# Nanobody substitutions at the surface of a transcriptional antiterminator

The target was a transcriptional antiterminator from Bacillota, possibly one domain of it.

Target sequence: MRPLSLELRLQLLQESGQISPEVAELTRWILKRVEERYGIAVTEENGAMFTTHLAVALQRLRSGEAIDQMLAEGLAEVKAYPEEWAFVNEVVAGEAGRRLGVTVPEAEIGFLAAHLITLVRPDGP

Starting nanobody, numbered sequentially along the chain: QLQLVESGGGLVQAGGSMRLSCAASRNISRDEMGWHRQAPGKQRELVAKILGELTAYADSVKGRFTISRDNTKNTVYLQMNSLKVEDTAVYYCAASDTQTGEEYWGQGTQVTVSS

Here is the predicted structure of the unmutated complex.
Amino acid sequence: MRPLSLELRLQLLQESGQISPEVAELTRWILKRVEERYGIAVTEENGAMFTTHLAVALQRLRSGEAIDQMLAEGLAEVKAYPEEWAFVNEVVAGEAGRRLGVTVPEAEIGFLAAHLITLVRPDGP
Amino acid sequence: QLQLVESGGGLVQAGGSMRLSCAASRNISRDEMGWHRQAPGKQRELVAKILGELTAYADSVKGRFTISRDNTKNTVYLQMNSLKVEDTAVYYCAASDTQTGEEYWGQGTQVTVSS
């Protein structure tokens, strides 16, 4: 049921048609940037949720689905973590623009930042 | 394994209100939960989602619908106000499993808004 590694998780998402090769590669790149920025290993045990949410969100944005234009509330709690907020805006959204030609809406930045906070702060937000 | 059961749907007049409930078979306090809907002949669309205190809504329902969570009851709610005929759909609860990254779906509950 659960993949043995994040690489296998990404391969399964790609092979099932849920994400494109370009989204899979961008997701791998972002995970490496998280490891470098926070000095952690991102593994299946700690990173399955972030990895899947990130990959699926990027794919939805690439596909231009209208539902990705959501309006978010409660962003103040997430913005209280400025390093994670900045990482998603500058690294994730920036590279998504460069590689996929997409704009990441603020609502999705908020959800991605929330998942990142959970990943990099294992003792809780 | 996560099981989700929706309830609270039915027939309502336009302008009315309705609250949907989604009971989960385990603690969902750290999961991303959402409500989706599918009208006849249309694609399923995300209506609202919640993670912690962060919420997001489709533009078509903002200001009228409110998603909330009661973690002590493992339940997510969708309060729907000022209902319109175009809100008629089967409403599905969904969760993203924090262990597997898989999505789980309820069986759906019908909401019918009459003019």

All structures and binding effects described here were computed, not measured.

## CDR2 and CDR3 against the target helices

Trial 1 made L54I/G101S in the starting nanobody, the initial template. Binder Leu54 had rested against target Leu75, Gly110 and Phe111, while Gly101 grazed target Arg9 and Thr52. The predicted effect was strongly negative, and no reliable pose emerged. Isoleucine branches closer to the backbone and may have fitted leucine's site poorly, though neither substitution was tested alone.

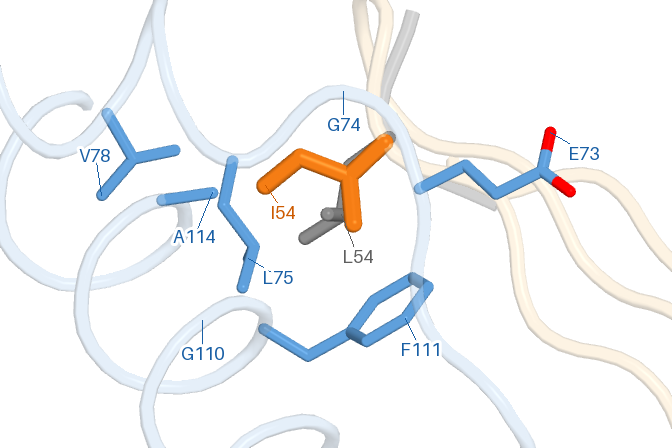
L54I, with the old side chain gray, the new one orange, and target residues including Leu75 and Phe111 blue. Here and below, any dashes link polar atoms that lie close in one sampled model; some don't hold up in repeat predictions, and the text doesn't count them.

Trial 2 combined E32Y/L54I/Y57F. Binder Glu32 had hydrogen-bonded to target His53 and His115, Leu54 lay against target Phe111, and Tyr57 paired backbones with target Leu71. The predicted effect was again strongly negative. Without a credible complex, the recurring isoleucine and the lost carboxylate both remained suspects.

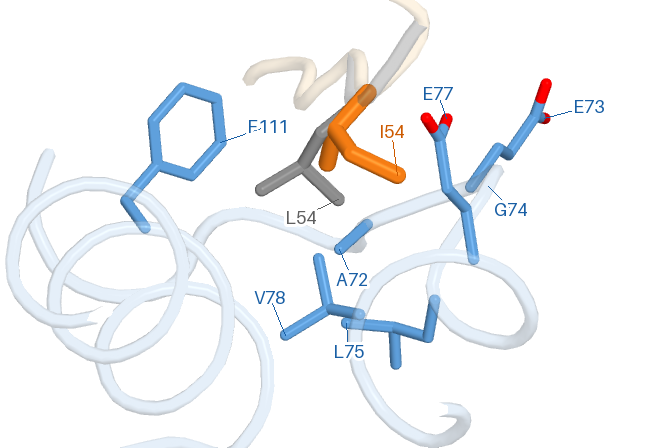
L54I overlaid on the template pose, near target Leu75, Val78 and Phe111.

Trial 3 introduced T55V/S96L. Binder Thr55 had shared a backbone hydrogen bond with target Glu73, and Ser96 scarcely reached target Met49. The predicted effect was neutral, and the template stayed. Valine kept the bond, which needs no particular side chain, and leucine packed against Met49. Binder Gln99 lost its bond to target Arg2, perhaps offsetting any gain.

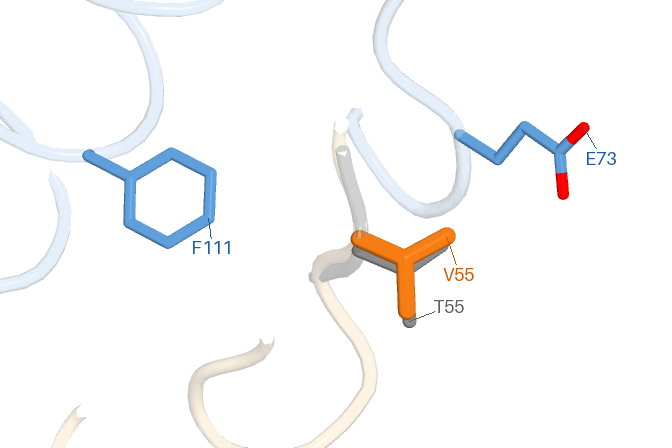
T55V beside target Glu73 and Phe111.

In trial 4, L54W/T100E replaced the leucine beside target Phe111 and a threonine with a backbone hydrogen bond to target Arg9. The pair had a strongly negative predicted effect and gave no dependable pose. Tryptophan may have been too bulky, although the glutamate could have contributed.

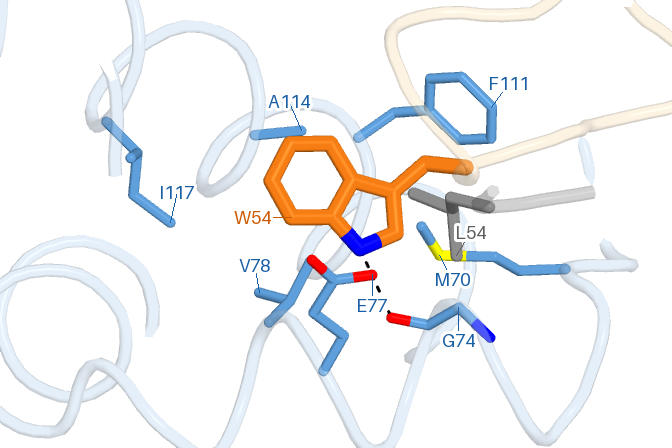
L54W among target Val78, Phe111 and Ala114.

Trial 5, L54H/S96T/T100R, changed those same positions and the serine near target Met49. The predicted effect was strongly negative, leaving the binding mode unresolved. Polar histidine plausibly suited the hydrophobic site poorly, and the new arginine may have repelled target Arg9.

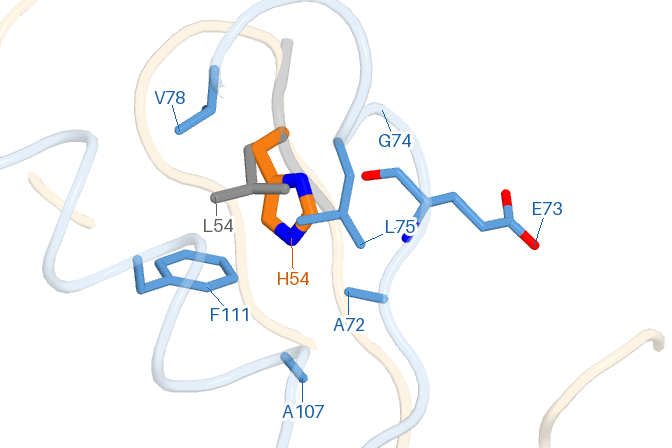
L54H overlaid on the template pose, near target Leu75 and Phe111.

Trial 6 tested Q99K, replacing the glutamine hydrogen-bonded to target Arg2. Its predicted effect was neutral, and it was not kept. Lysine only brushed target Ala48, suggesting that the original bond contributed little.

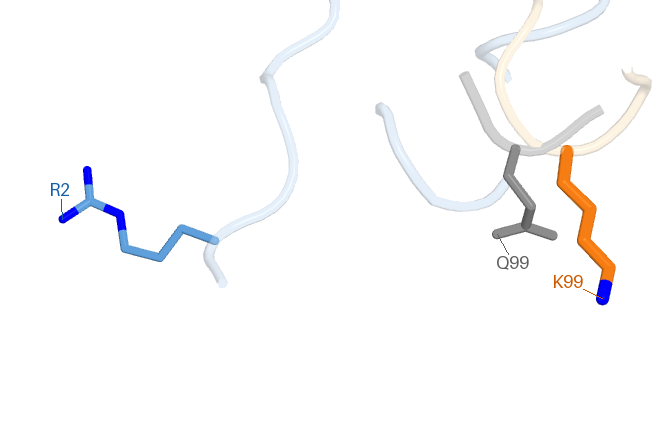
Q99K with target Arg2.

## Around target Phe111 and the histidines

Trial 7 made K49N/Q99E. Binder Lys49 had formed a salt bridge with target Glu108 and lain against Met70 and Phe111, close to Arg60; binder Gln99 bonded to target Arg2. A strongly negative predicted effect followed, with no trustworthy pose. Short, neutral asparagine could not replace the salt bridge, a likely but unisolated cause.

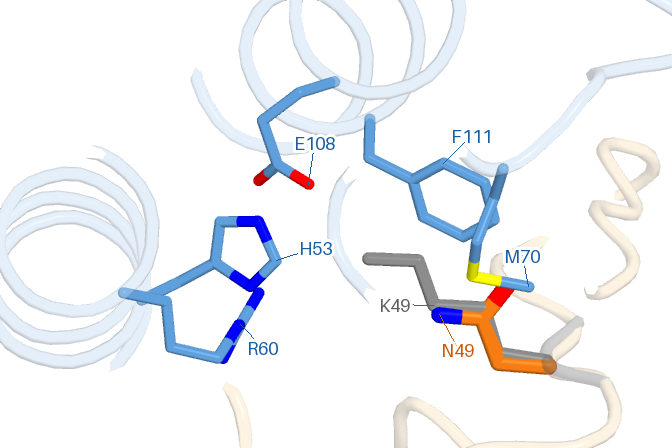
K49N overlaid on the template pose, near target Arg60, Glu108 and Phe111.

Trial 8 introduced I50Y/Y57K. Binder Ile50 had only grazed target Phe111, while Tyr57 contacted target Glu73 and the Leu71 backbone. The predicted effect was strongly negative, and the nanobody could not be placed reliably. Either substitution might have distorted CDR2, but no contacts were available to show it.

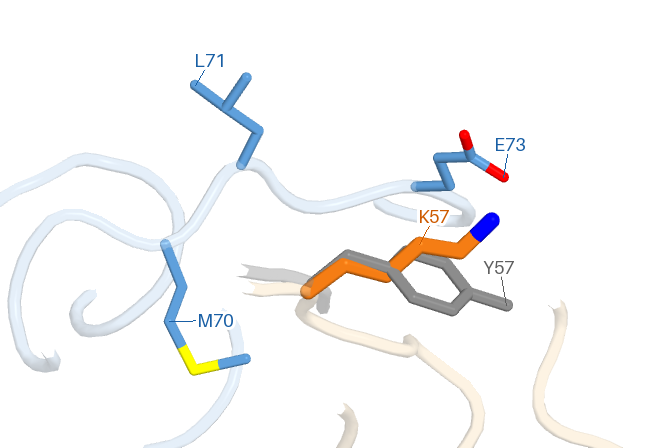
Y57K overlaid on the template pose, near target Leu71 and Glu73.

Trial 9 made E32A alone, at the glutamate that bonded to target His53 and His115 and touched Phe111. Its predicted effect was strongly negative, with no convincing complex. Alanine's methyl group cannot accept hydrogen bonds, so the histidine contacts probably served as an anchor.

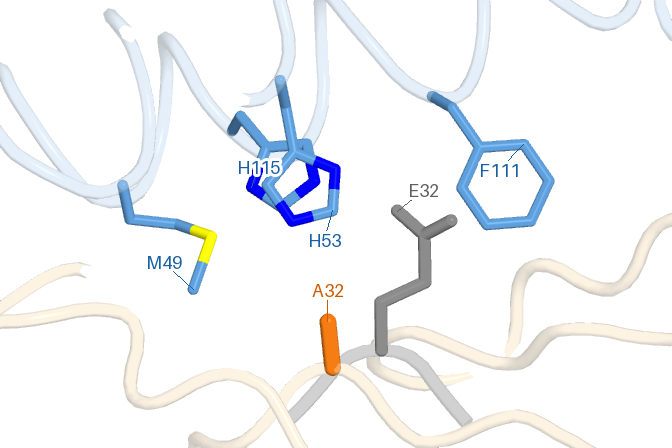
E32A facing target His53, Phe111 and His115.

In trial 10, A56S/Q99L altered an alanine nestled against target Met70, Ala72 and Phe111, and the glutamine bonded to target Arg2. The predicted effect proved strongly negative, and the pose was uncertain. Burying a hydroxyl among nonpolar groups may have been costly, though the leucine could not be excluded.

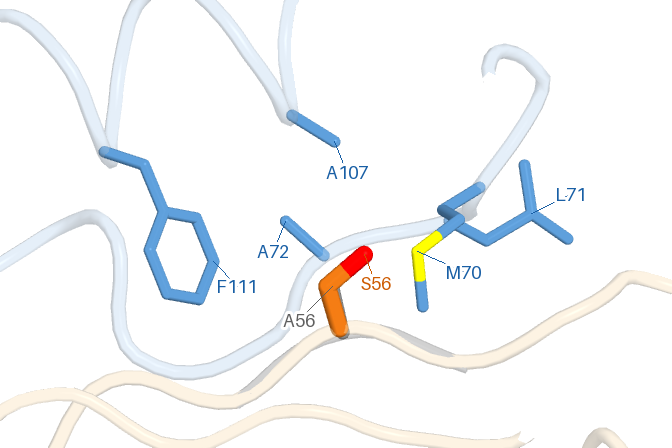
A56S overlaid on the template pose, near target Met70, Ala72 and Phe111.

Trial 11 tested L54N/D97R. Binder Leu54 had contacted target Leu75, Gly110 and Phe111, whereas Asp97 hardly met target Met49. The predicted effect was strongly negative, without a reliable pose. Asparagine presumably gave up hydrophobic packing, and the charge reversal may also have disturbed CDR3.

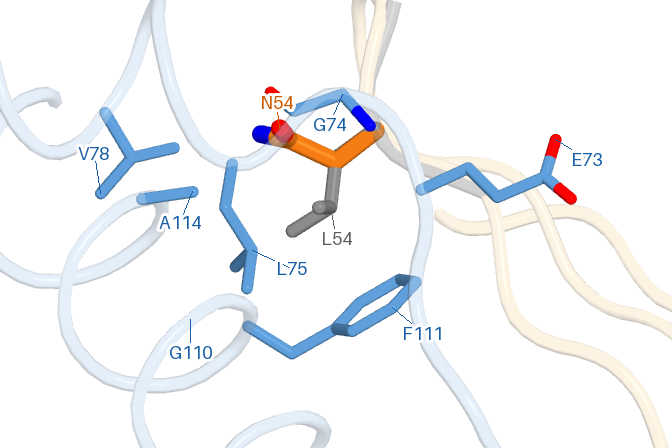
L54N overlaid on the template pose, near target Leu75, Gly110 and Phe111.

## The Glu77 edge and the CDR3 face

Trial 12 made E53R/T100S, still in the starting nanobody. Binder Glu53 had pressed against the like-charged target Glu77, and Thr100 made a backbone hydrogen bond to target Arg9. The predicted effect was positive, and this variant became the template. Arg53 formed a salt bridge with Glu77, while Ser100 preserved the backbone bond. Turning repulsion into attraction was the likeliest explanation, although the substitutions were not separated.

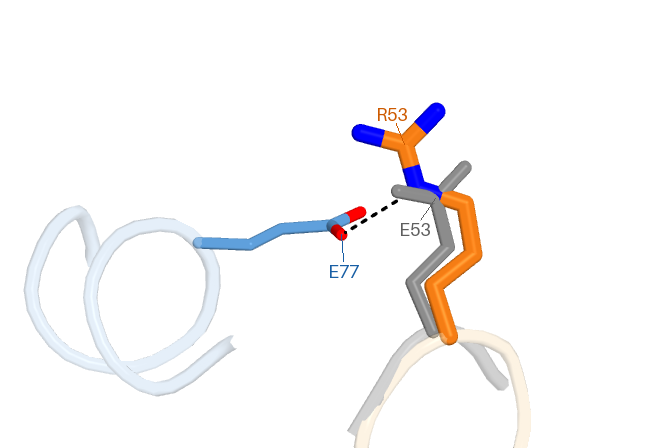
E53R beside target Glu77.

Trial 13 introduced G101A/E102D/E103F. In the new template, binder Gly101 had a backbone hydrogen bond to target Thr52, while Glu102 and Glu103 merely skimmed target Arg9 and Val56, respectively. The predicted effect was positive, and all three were carried forward. Ala101 packed against target Arg9 and Leu12, Asp102 hydrogen-bonded to target Gln18, and Phe103 covered target His53 and Val56. Together they probably seated CDR3 more closely on the helices.

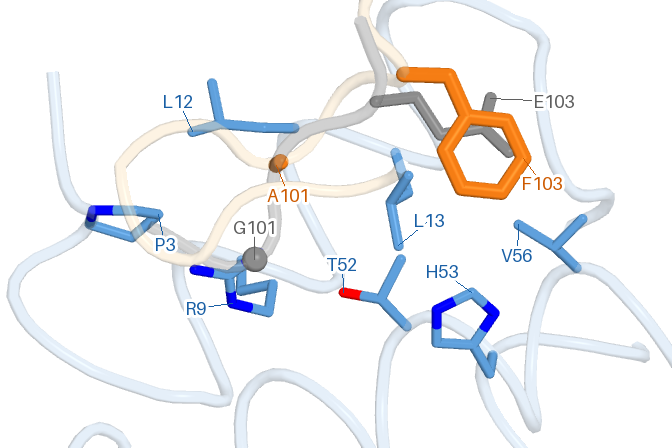
G101A/E103F with the old binder overlaid on the new pose, near target Arg9, Leu12, His53 and Val56.

## CDR2 between target His115 and the Asp68 loop

Trial 14 tested L51E, at a leucine lying against target Phe111 and His115. The predicted effect was strongly negative. Glu51 kept both contacts and hydrogen-bonded to His115, but binder Glu32 lost its own bond to that histidine and its packing against Phe111. The carboxylates may have competed for one partner, so the new bond came at the expense of an established one.

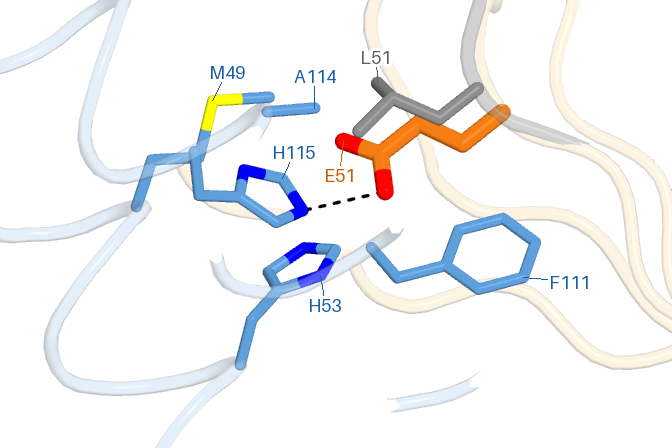
L51E near target Phe111 and His115.

In trial 15, R53Y replaced the arginine salt-bridged to target Glu77. The predicted effect was negative, so arginine stayed. Tyrosine lay against Glu77 without pairing charges, which supported the inference that a positive side chain suited this acidic edge.

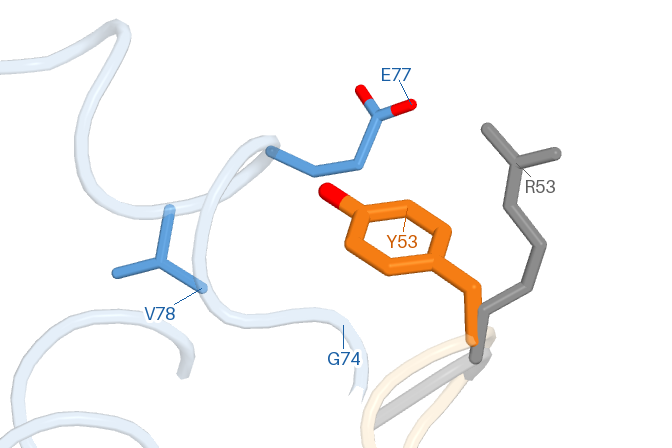
R53Y beside target Gly74, Glu77 and Val78.

Trial 16 made A56G, at an alanine that in this template packed against target Phe111. The substitution had a positive predicted effect and joined the template. Glycine made only glancing contacts, but binder Tyr57 gained a backbone bond with target Asp68, binder Lys49 reached target Ile67, and binder Arg53 added a salt bridge to target Glu73. Removing the methyl group apparently let CDR2 and the target loop settle together differently.

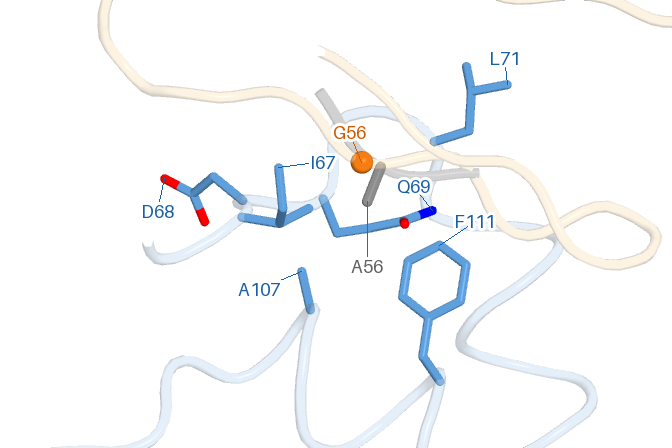
A56G near target Ile67, Asp68, Gln69 and Phe111.

## CDR3 and CDR1 around target His53

Trial 17 applied A101G/F103E, restoring two starting residues while keeping Asp102. Binder Ala101 had packed against target Arg9 and Leu12, and Phe103 against target Thr52, His53 and Val56. The predicted effect was strongly negative. Glycine only brushed target Met49, and glutamate found no steady partner. The nonpolar pair therefore seemed important, with Asp102 insufficient on its own.

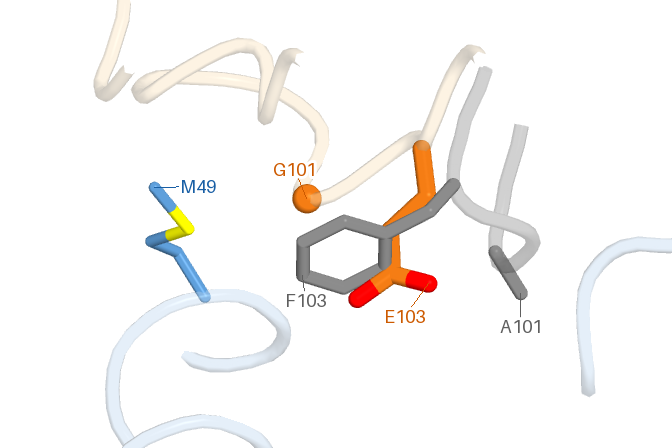
A101G/F103E with the old binder overlaid on the new pose, near target Met49.

Trial 18 combined E32I/T98S/Q99K. Binder Glu32 had bonded to both target histidines, and Gln99 to the target Arg2 backbone; Thr98 touched target Arg2, Ala48 and Met49 and bonded to Arg9. The predicted effect was strongly negative. Ile32 packed against Met49 and the histidines without hydrogen bonds, while Ser98 and Lys99 retained only faint contact. Consistent with E32A, a nonpolar side chain seemed a poor substitute for the carboxylate, though the CDR3 losses may also have mattered.

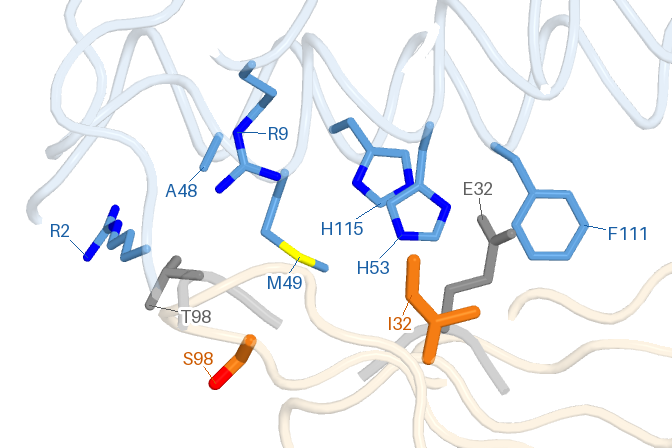
E32I/T98S near target Arg2, Met49, His53 and His115.

## The whole interface

The best design came from trial 16 and carried E53R/A56G/T100S/G101A/E102D/E103F. Relative to the start, the combined predicted effect was strongly positive, and the interface was modelled with confidence.

Final sequence: QLQLVESGGGLVQAGGSMRLSCAASRNISRDEMGWHRQAPGKQRELVAKILGRLTGYADSVKGRFTISRDNTKNTVYLQMNSLKVEDTAVYYCAASDTQSADFYWGQGTQVTVSS

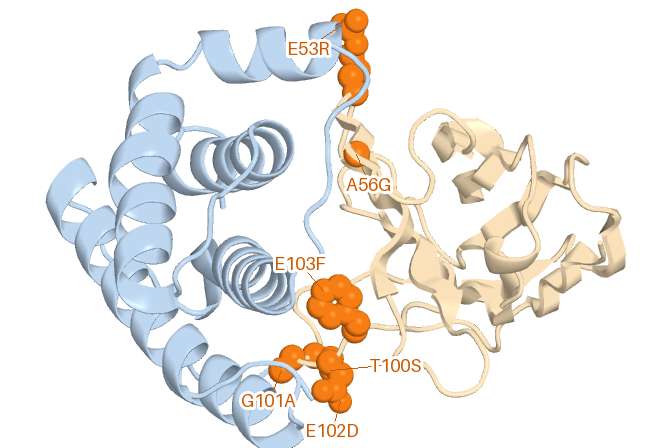
The final complex, with the target pale blue, the binder pale orange, and side chains differing from the start as orange spheres.

The predictions favored a binder that surrounded target Phe111 with Leu51, Leu54 and Lys49, the lysine also pairing with target Glu108. Evidence for Leu54 and Lys49 came only from combined substitutions. They also favored glutamate at binder position 32 for target His53 and His115, arginine at 53 for target Glu73 and Glu77, and glycine at 56 beside the target loop. In CDR3, a small nonpolar residue at 101 together with an aromatic one at 103 suited the helical surface, while positions 55, 96 and 99 tolerated some change in the starting nanobody.

The predictions argued against removing the Glu32 carboxylate, placing acidic residues at binder positions 51, 53 or probably 103, and altering the shape or polarity of Leu54.